# Mutations in a nanobody modelled against polynucleotide kinase

The target was polynucleotide kinase from Pseudomonadaceae.

Target sequence: MGKWIGVDLDGTLAESNGKPEGTIGKPLKPMLDRVQEWVQAGQEVRIFTARADSPLERLKIQRWLEKYGLGNLAVTNKKDWEMQELWDDRAIRMKPNKGEPCGECEGKSKFSYSCCY

Starting nanobody, numbered sequentially along the chain: QVQLVESGGGLVQPGGSLRLSCAASGSDFDVVDMGWYRQAPGKQRELVAHITYNGKTNYADSVKGRFTISRDNAKNTVYLQMNSLKPEDTAVYYCNEGARIYINGRPYFTPDEGSWGQGTQVTVSS

This is the structural model for those sequences.
């Protein structure tokens, strides 16, 4: 069980705007290209999404990944000790061992989930 | 939220034909499996036919050779061509998307219970 990178689906790998609610949007090309490069280099990538609780949603995601050339990636909503990174549009980046968010988020938690540029 | 609208039902004589349509909106249609179900008065809803996202089909024994399921992903629509209709085919017909589940190691196609439409009535009678 090697180290893995978690990638959020809606809003990170797939468009989440301008679509019927609940559907999986088209891939966002910068992130799609990044995941393809990781997979080609042998890096384990898992799709990290709340959708993973539903067998139907897991099947849709698996087929969506195949459709867009990403292969058969694991789909999960659970961390483990081997997760190296999480790529997520709604995350707040914390400075390691400081208990502090990145500079743009410090003191501004009421305003933003996307405080790092 | 998936919304499903069935149409094409009606009254036909035994031996007749009907073609049912099911329009899906709010669906990831090109990556889901679809099924047709029917429910006669006093009976449980039963699977009639299903089709995978890439076109593989399966049928209930009672309709094999008479019914054909198909899909048009460009129109987000699944169809049921019903030929050689019998009085026992009388029912309300529903479509739904579904998933494969395993019970005792055997695969079953199970519908999304949260998204049933109104259905379309098929009546086969002289």
């Amino acid at each position: 069980m090697g180290k893995w990178i978690g990638v959020d689906l809606d809003g990170t790998l797939a468009e989440s705007n301008g679509k019927p609610e609940g559907t999986i949007g088209k891939p966002l090309k910068p992130m799609l290209d990044r995941v393809q490069e990781w997979v080609q280099a042998g890096q384990e990538v898992r799709i990290f999404t709340a959708r993973a609780d539903s067998p139907l949603e897991r099947l849709k995601i698996q087929r969506w990944l195949e459709k867009y050339g990403l292969g058969n990636l694991a789909v999960t909503n659970k961390k483990d000790w081997e997760m190296q990174e999480l790529w997520d549009d709604r995350a707040i980046r914390m400075k390691p061992n400081k208990g502090e968010p990145c500079g743009e988020c410090e003191g501004k938690s009421k305003f933003s989930y996307s405080c790092c540029y | 939220q998936v919304q499903l609208v069935e149409s094409g039902g009606g009254l036909v004589q035994p031996g007749g034909s009907l073609r049912l349509s099911c329009a899906a909106s709010g669906s990831d249609f090109d990556v889901v499996d679809m099924g047709w179900y029917r429910q006669a008065p006093g009976k449980q809803r039963e699977l009639v036919a299903h089709i995978t996202y890439n076109g593989k089909t399966n049928y209930a024994d009672s309709v094999k050779g008479r019914f054909t399921i198909s899909r048009d992903n460009a129109k987000n629509t699944v169809y049921l061509q019903m030929n050689s209709l019998k009085p026992e085919d009388t029912a309300v017909y529903y479509c739904n998307e579904g998933a494969r589940i395993y019970i005792n190691g055997r695969p079953y196609f199970t519908p999304d219970e949260g998204s049933w439409g109104q259905g379309t009535q098929v009546t086969v009678s002289s």

All structures and binding outcomes here were computed, and none was measured.

## p.Val31Ile

Consider p.Val31Ile, which was predicted to improve binding over the starting design. In the binder's CDR1, Val31 had rested against Lys60 and Arg63 on a target helix, with its backbone hydrogen-bonded to Arg63. Isoleucine preserved these contacts and also reached the target's Trp64. Lysine and arginine have long hydrocarbon stems, which together with a tryptophan ring plausibly suited a slightly larger nonpolar side chain.

Elsewhere, the binder's Asp28 was no longer close to the like-charged target Glu57, while the binder's Glu97 lost its contact with target Leu56 and its salt bridge to Lys60. The variant became the incumbent, the best design so far.

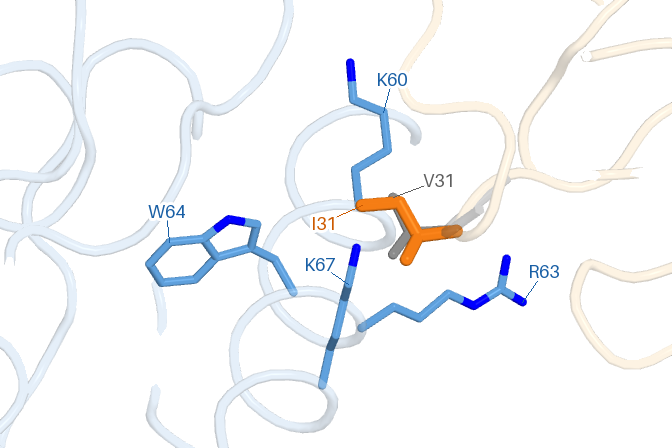
Binder p.Val31Ile beside target Lys60, Arg63, Trp64 and Lys67, with the old side chain in gray, the new one in orange and the target's residues in blue. Only one of the repeated predictions is pictured each time, with dashes for its possible hydrogen bonds; the text counts only contacts that most of the models share.

## p.Tyr53Gly

The p.Tyr53Gly variant, set against the incumbent, was predicted to be a far weaker binder. Tyr53, in CDR2, had lain against the target's Arg63, and with glycine there the complex could not be modelled reliably. An aromatic ring offers a broad surface to arginine's flat, charged end, so removing it probably took away an important support. Tyr53 stayed.

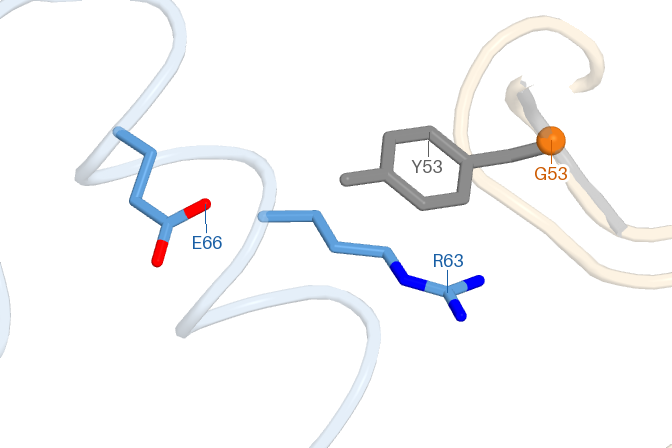
Binder p.Tyr53Gly, overlaid on the earlier design's pose, near target Arg63 and Glu66.

## p.Gly26Leu and p.Gly98Asp

Pairing p.Gly26Leu with p.Gly98Asp made predicted binding far worse. The binder's Gly26, in CDR1, had grazed the target loop at Pro20, Glu21 and Thr23, while Gly98, in CDR3, had only brushed the target's Leu56. No dependable arrangement emerged for the variant. Glycine fits tight spaces and allows unusual backbone angles, so either replacement could have crowded the interface or bent a loop. Their effects could not be separated, and neither was kept.

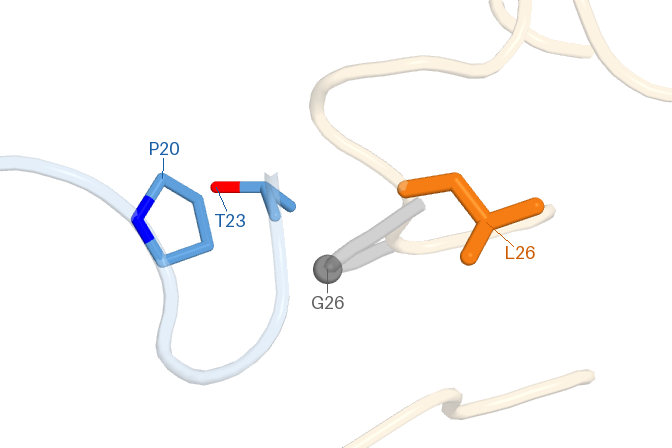
Binder p.Gly26Leu, overlaid on the earlier design's pose, near target Pro20 and Thr23.

## p.Ile31Tyr

Taken alone, p.Ile31Tyr gave a variant expected to bind far less tightly than the incumbent. Ile31 had nestled against the target's Lys60, Arg63 and Trp64, whereas the tyrosine variant had no trustworthy placement. The site had accepted the small step up from valine, but a rigid ring tipped with a hydroxyl was probably too bulky for it. The mutation was dropped.

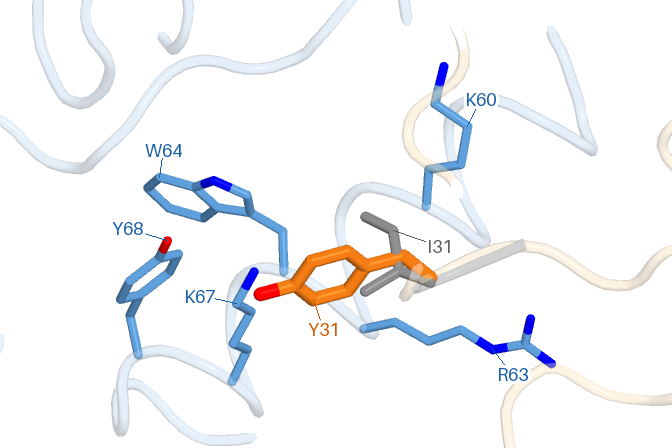
Binder p.Ile31Tyr, superimposed on the earlier design's pose, among target Lys60, Arg63, Trp64, Lys67 and Tyr68.

## p.Asp28Arg

Consider p.Asp28Arg, which sharply worsened predicted binding. Asp28, in CDR1, had linked the target's loop and helix: it leaned on Thr23 and Lys60, hydrogen-bonded to the backbone of Ile24 and formed a salt bridge with Lys60. With arginine, the binder's position became uncertain. The likely explanation was that a short hydrogen-bond acceptor had given way to a long, positive side chain facing a positive lysine. Asp28 was retained.

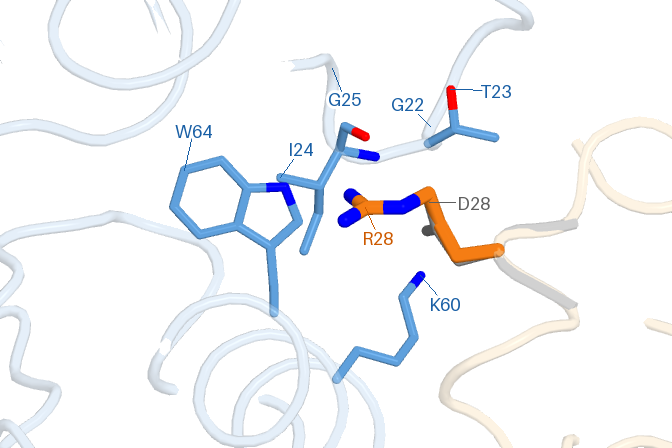
Binder p.Asp28Arg, superimposed on the earlier design's pose, near target Thr23, Ile24, Lys60 and Trp64.

## p.Ser27Asn and p.Ile31Asn

The variant combining p.Ser27Asn and p.Ile31Asn was computed to be a much weaker binder than the incumbent. In CDR1, Ser27 had made only glancing contact with the target's Thr23, while Ile31 had sat against Lys60, Arg63 and Trp64. The double variant yielded no convincing model of the complex. A polar amide seemed poorly suited to the nonpolar surfaces around position 31, but this variant could not show which mutation was responsible. Both were discarded.

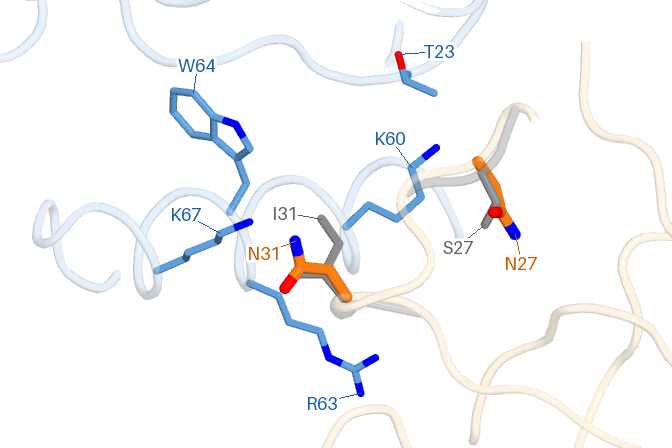
Binder p.Ser27Asn and p.Ile31Asn, laid over the earlier design's pose, with target Thr23, Lys60, Arg63, Trp64 and Lys67.

## p.Asp28Tyr

With p.Asp28Tyr, the prediction was for far worse binding. The binder could no longer be placed with confidence once it lacked the aspartate that had engaged the target's Ile24 backbone and Lys60. Tyrosine is neutral, so charge repulsion could not account for both this result and the arginine one. Both replacements were large and removed the carboxylate, which suggested that the site favored a compact, negative side chain. The incumbent stood.

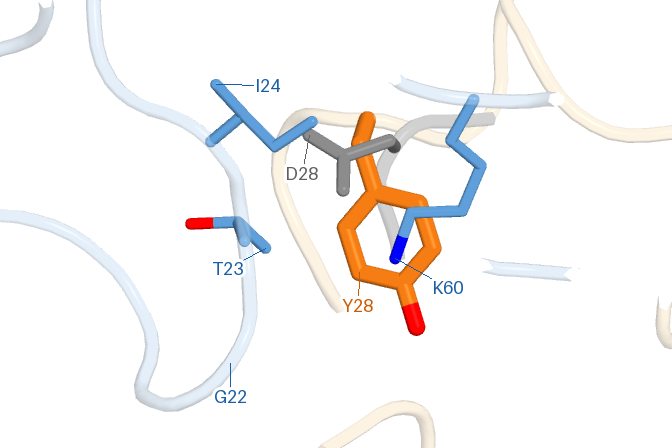
Binder p.Asp28Tyr, laid over the earlier design's pose, near target Gly22, Thr23, Ile24 and Lys60.

## p.Asp30Gln

On its own, p.Asp30Gln was expected to make binding far less tight than the incumbent's. Asp30, in CDR1, had formed a salt bridge with Lys67 on the target helix, and the glutamine variant did not settle into a credible pose. Glutamine can form hydrogen bonds, but it is longer and uncharged, so the loss of the charge pairing was a likely contributor. Asp30 remained.

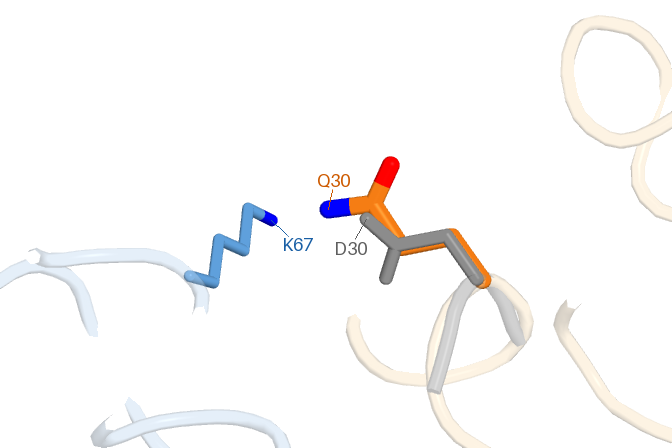
Binder p.Asp30Gln, overlaid on the earlier design's pose, beside target Lys67.

## p.Asp33Tyr

Consider p.Asp33Tyr, which caused a large drop in predicted binding. The binder's Asp33, in CDR1, had made a salt bridge to the target's Arg63, and without it the modelled complex was unreliable. Although Tyr53 lay against the same arginine, a ring at position 33 was apparently no substitute for a carboxylate. Lost charge, added bulk or both could have been responsible. The mutation was not kept.

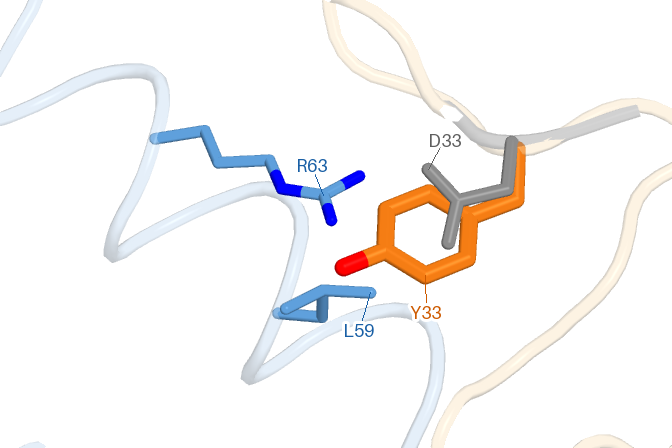
Binder p.Asp33Tyr, overlaid on the earlier design's pose, near target Leu59 and Arg63.

## p.Val32Tyr and p.Gly98Phe

Set against the incumbent, the variant with p.Val32Tyr and p.Gly98Phe was a far weaker binder in the predictions. Val32, in CDR1, had rested on the target's Lys60, and Gly98, in CDR3, had skimmed its Leu56. With both replaced, the binder found no well-defined position. Aromatic rings may have needed more room than these small residues had occupied, though the fault could have lain with either. Neither went forward.

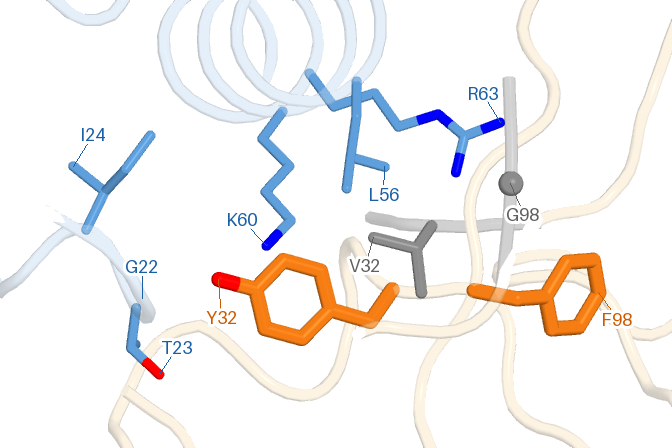
Binder p.Val32Tyr and p.Gly98Phe, with target residues including Thr23, Leu56, Lys60 and Arg63.

## p.Lys56Asn and p.Arg100Glu

Together, p.Lys56Asn and p.Arg100Glu made predicted binding better. Neither the binder's position 56, in CDR2, nor its position 100, in CDR3, touched the target consistently before or after, so direct contacts did not explain the gain. The pair made the binder more negative, which may have suited a target patch bearing Lys60, Arg63 and Lys67. An effect on loop shape was also possible. Neither mutation could be credited alone, and both joined Ile31 in the new incumbent.

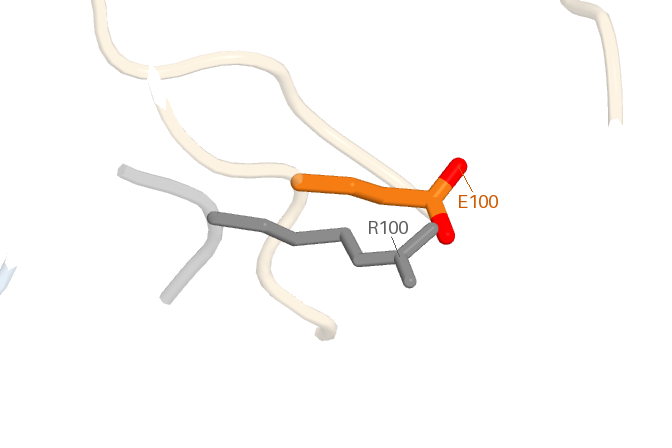
Binder p.Arg100Glu, with no target residue near enough to be drawn.

## p.Ser27Asn

Taken alone, p.Ser27Asn was predicted to bind less tightly than the incumbent. Ser27 had brushed the target's Thr23, whereas Asn27 lightly touched its Lys26 and Lys67. Other contacts shifted too. The binder's Ser25 met target Pro20, and Ile31 regained a contact with Trp64 that was missing in the current incumbent. However, the binder's Asp28 no longer nestled against Lys60, and its Glu97 approached the like-charged target Glu57.

The larger side chain may have nudged CDR1 into a less favorable position. This decline was milder than with the earlier asparagine pair, hinting that Asn31 had added to that loss, although the parent designs differed. Ser27 stayed.

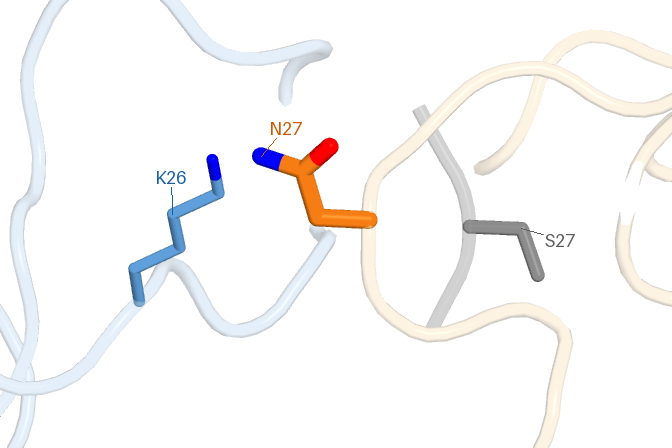
Binder p.Ser27Asn near target Lys26, with the previous binder laid onto the new pose.

## p.Ile31Leu

Consider p.Ile31Leu, which greatly improved predicted binding. In the incumbent, Ile31 had contacted the target's Lys60 and Arg63. Leu31 did the same, kept the backbone hydrogen bond to Arg63 and also lay against Trp64.

Isoleucine had reached Trp64 in some models, so that contact alone was an incomplete explanation. Leucine is the same size but branches one carbon farther from the backbone, which may have fitted the site more snugly. That reading agreed with valine being a little short, tyrosine too bulky and asparagine possibly too polar. The variant became the incumbent.

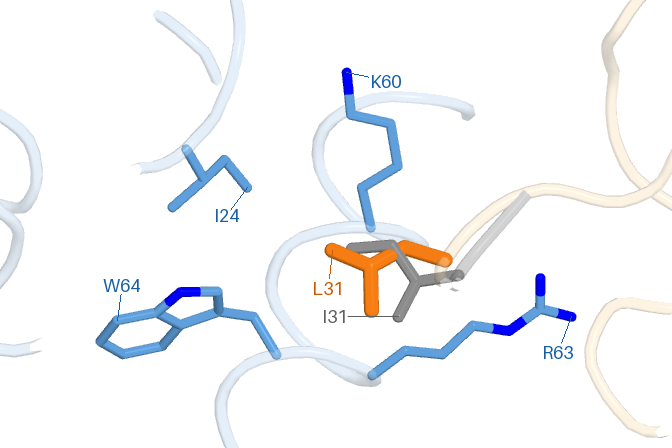
Binder p.Ile31Leu among target Ile24, Lys60, Arg63 and Trp64.

## p.Gly98Ala

The p.Gly98Ala variant, compared with the incumbent, was modelled as a far weaker binder. Glycine and alanine at this CDR3 position both merely grazed the target's Leu56, so the contacts did not account for the drop. Such sensitivity to a methyl group suggested that the loop needed glycine's backbone freedom or very small size. The aspartate and phenylalanine tried here could have caused the same problem, though each had come with a second mutation. Gly98 was retained.

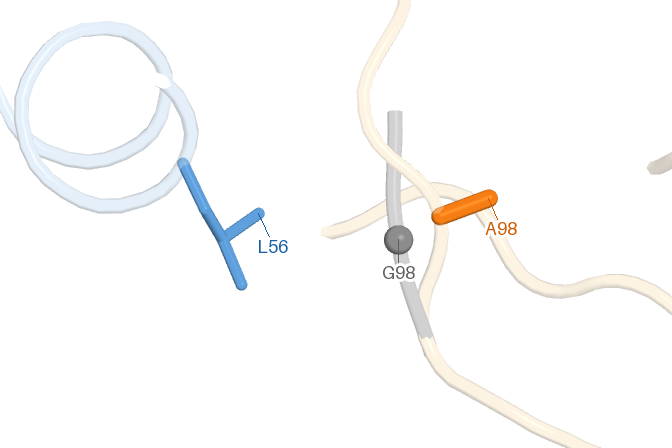
Binder p.Gly98Ala beside target Leu56.

## p.Asp30Ala

For p.Asp30Ala, the prediction was worse binding. The salt bridge from the binder's Asp30 to the target's Lys67 disappeared, and alanine made no lasting contact in its place. Both alanine and glutamine had removed the charge and fared worse, supporting a role for that bridge. Alanine's smaller penalty might have reflected its size, though it was tested in a different incumbent. The mutation was dropped.

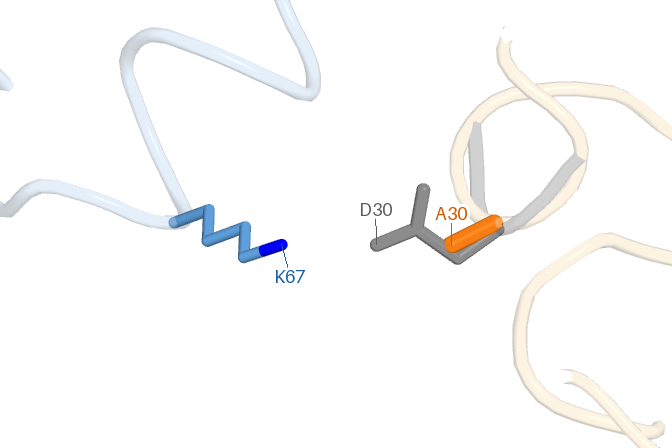
Binder p.Asp30Ala beside target Lys67.

## p.Ser27Arg

By itself, p.Ser27Arg was expected to bind far less tightly than the incumbent. In place of serine's light touch on the target's Thr23, arginine brought a positive charge close to the target's Lys60, the partner of binder Asp28. Since neutral asparagine had also done worse, position 27 seemed to favor a small residue, with repulsion probably adding to the cost here. The incumbent was unchanged.

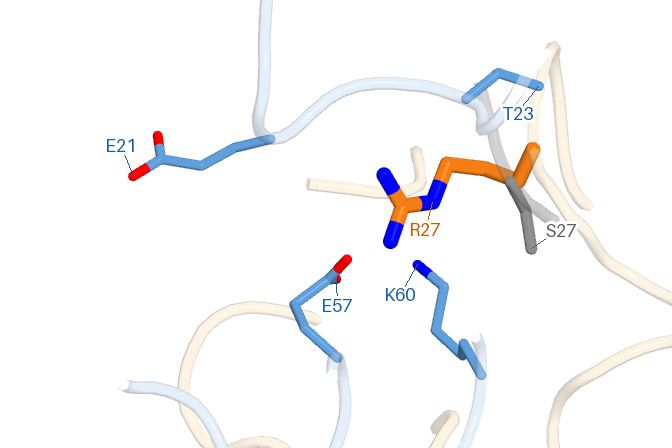
Binder p.Ser27Arg near target Glu21, Thr23, Glu57 and Lys60.

## The final design

The best design overall carried p.Val31Leu, reached by way of isoleucine, together with p.Lys56Asn and p.Arg100Glu. It was predicted to bind far better than the starting nanobody, and its interface was modelled with confidence.

Final sequence: QVQLVESGGGLVQPGGSLRLSCAASGSDFDLVDMGWYRQAPGKQRELVAHITYNGNTNYADSVKGRFTISRDNAKNTVYLQMNSLKPEDTAVYYCNEGAEIYINGRPYFTPDEGSWGQGTQVTVSS

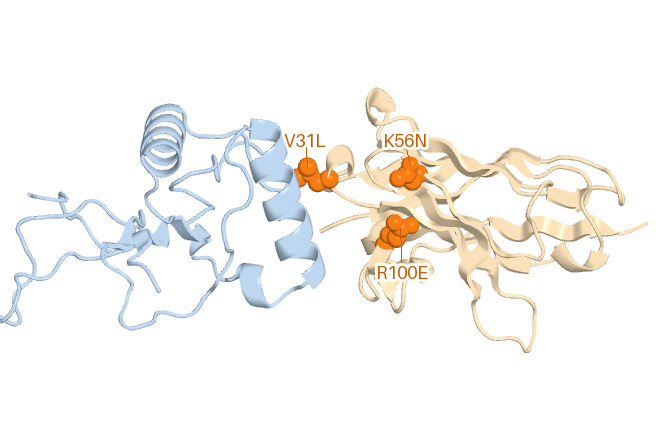
The whole final complex, with the target in pale blue, the binder in pale orange and the side chains that differ from the start as orange spheres.

## What the predictions favored for this target

The modelled interface centered on the target helix bearing Lys60, Arg63, Trp64 and Lys67, with CDR1 supplying most of the binder's contacts. The predictions favored aspartates opposite the positive residues: Asp28 for Lys60 and the nearby Ile24 backbone, Asp30 for Lys67 and Asp33 for Arg63. Between them, position 31 did best with a medium-sized aliphatic side chain, especially leucine, lying against Lys60, Arg63 and Trp64.

Around this core, the favored design kept the ring of Tyr53 against Arg63 and a compact Val32 against Lys60, although Val32 was never changed alone. The binder's Gln1 also shared a backbone hydrogen bond with the target's Glu21. Small residues were preferred at the edges, with serine at 27, glycine at 98 and, less certainly, glycine at 26. Away from the contacts, Asn56 and Glu100 were favorable as a pair, possibly by lowering the binder's positive charge.

The changes to avoid, according to the predictions, were replacing the contacting aspartates with neutral or positive residues, stripping the ring from position 53, placing positive charge near the target's Lys60, putting a bulky aromatic at 31, and enlarging position 27 or 98.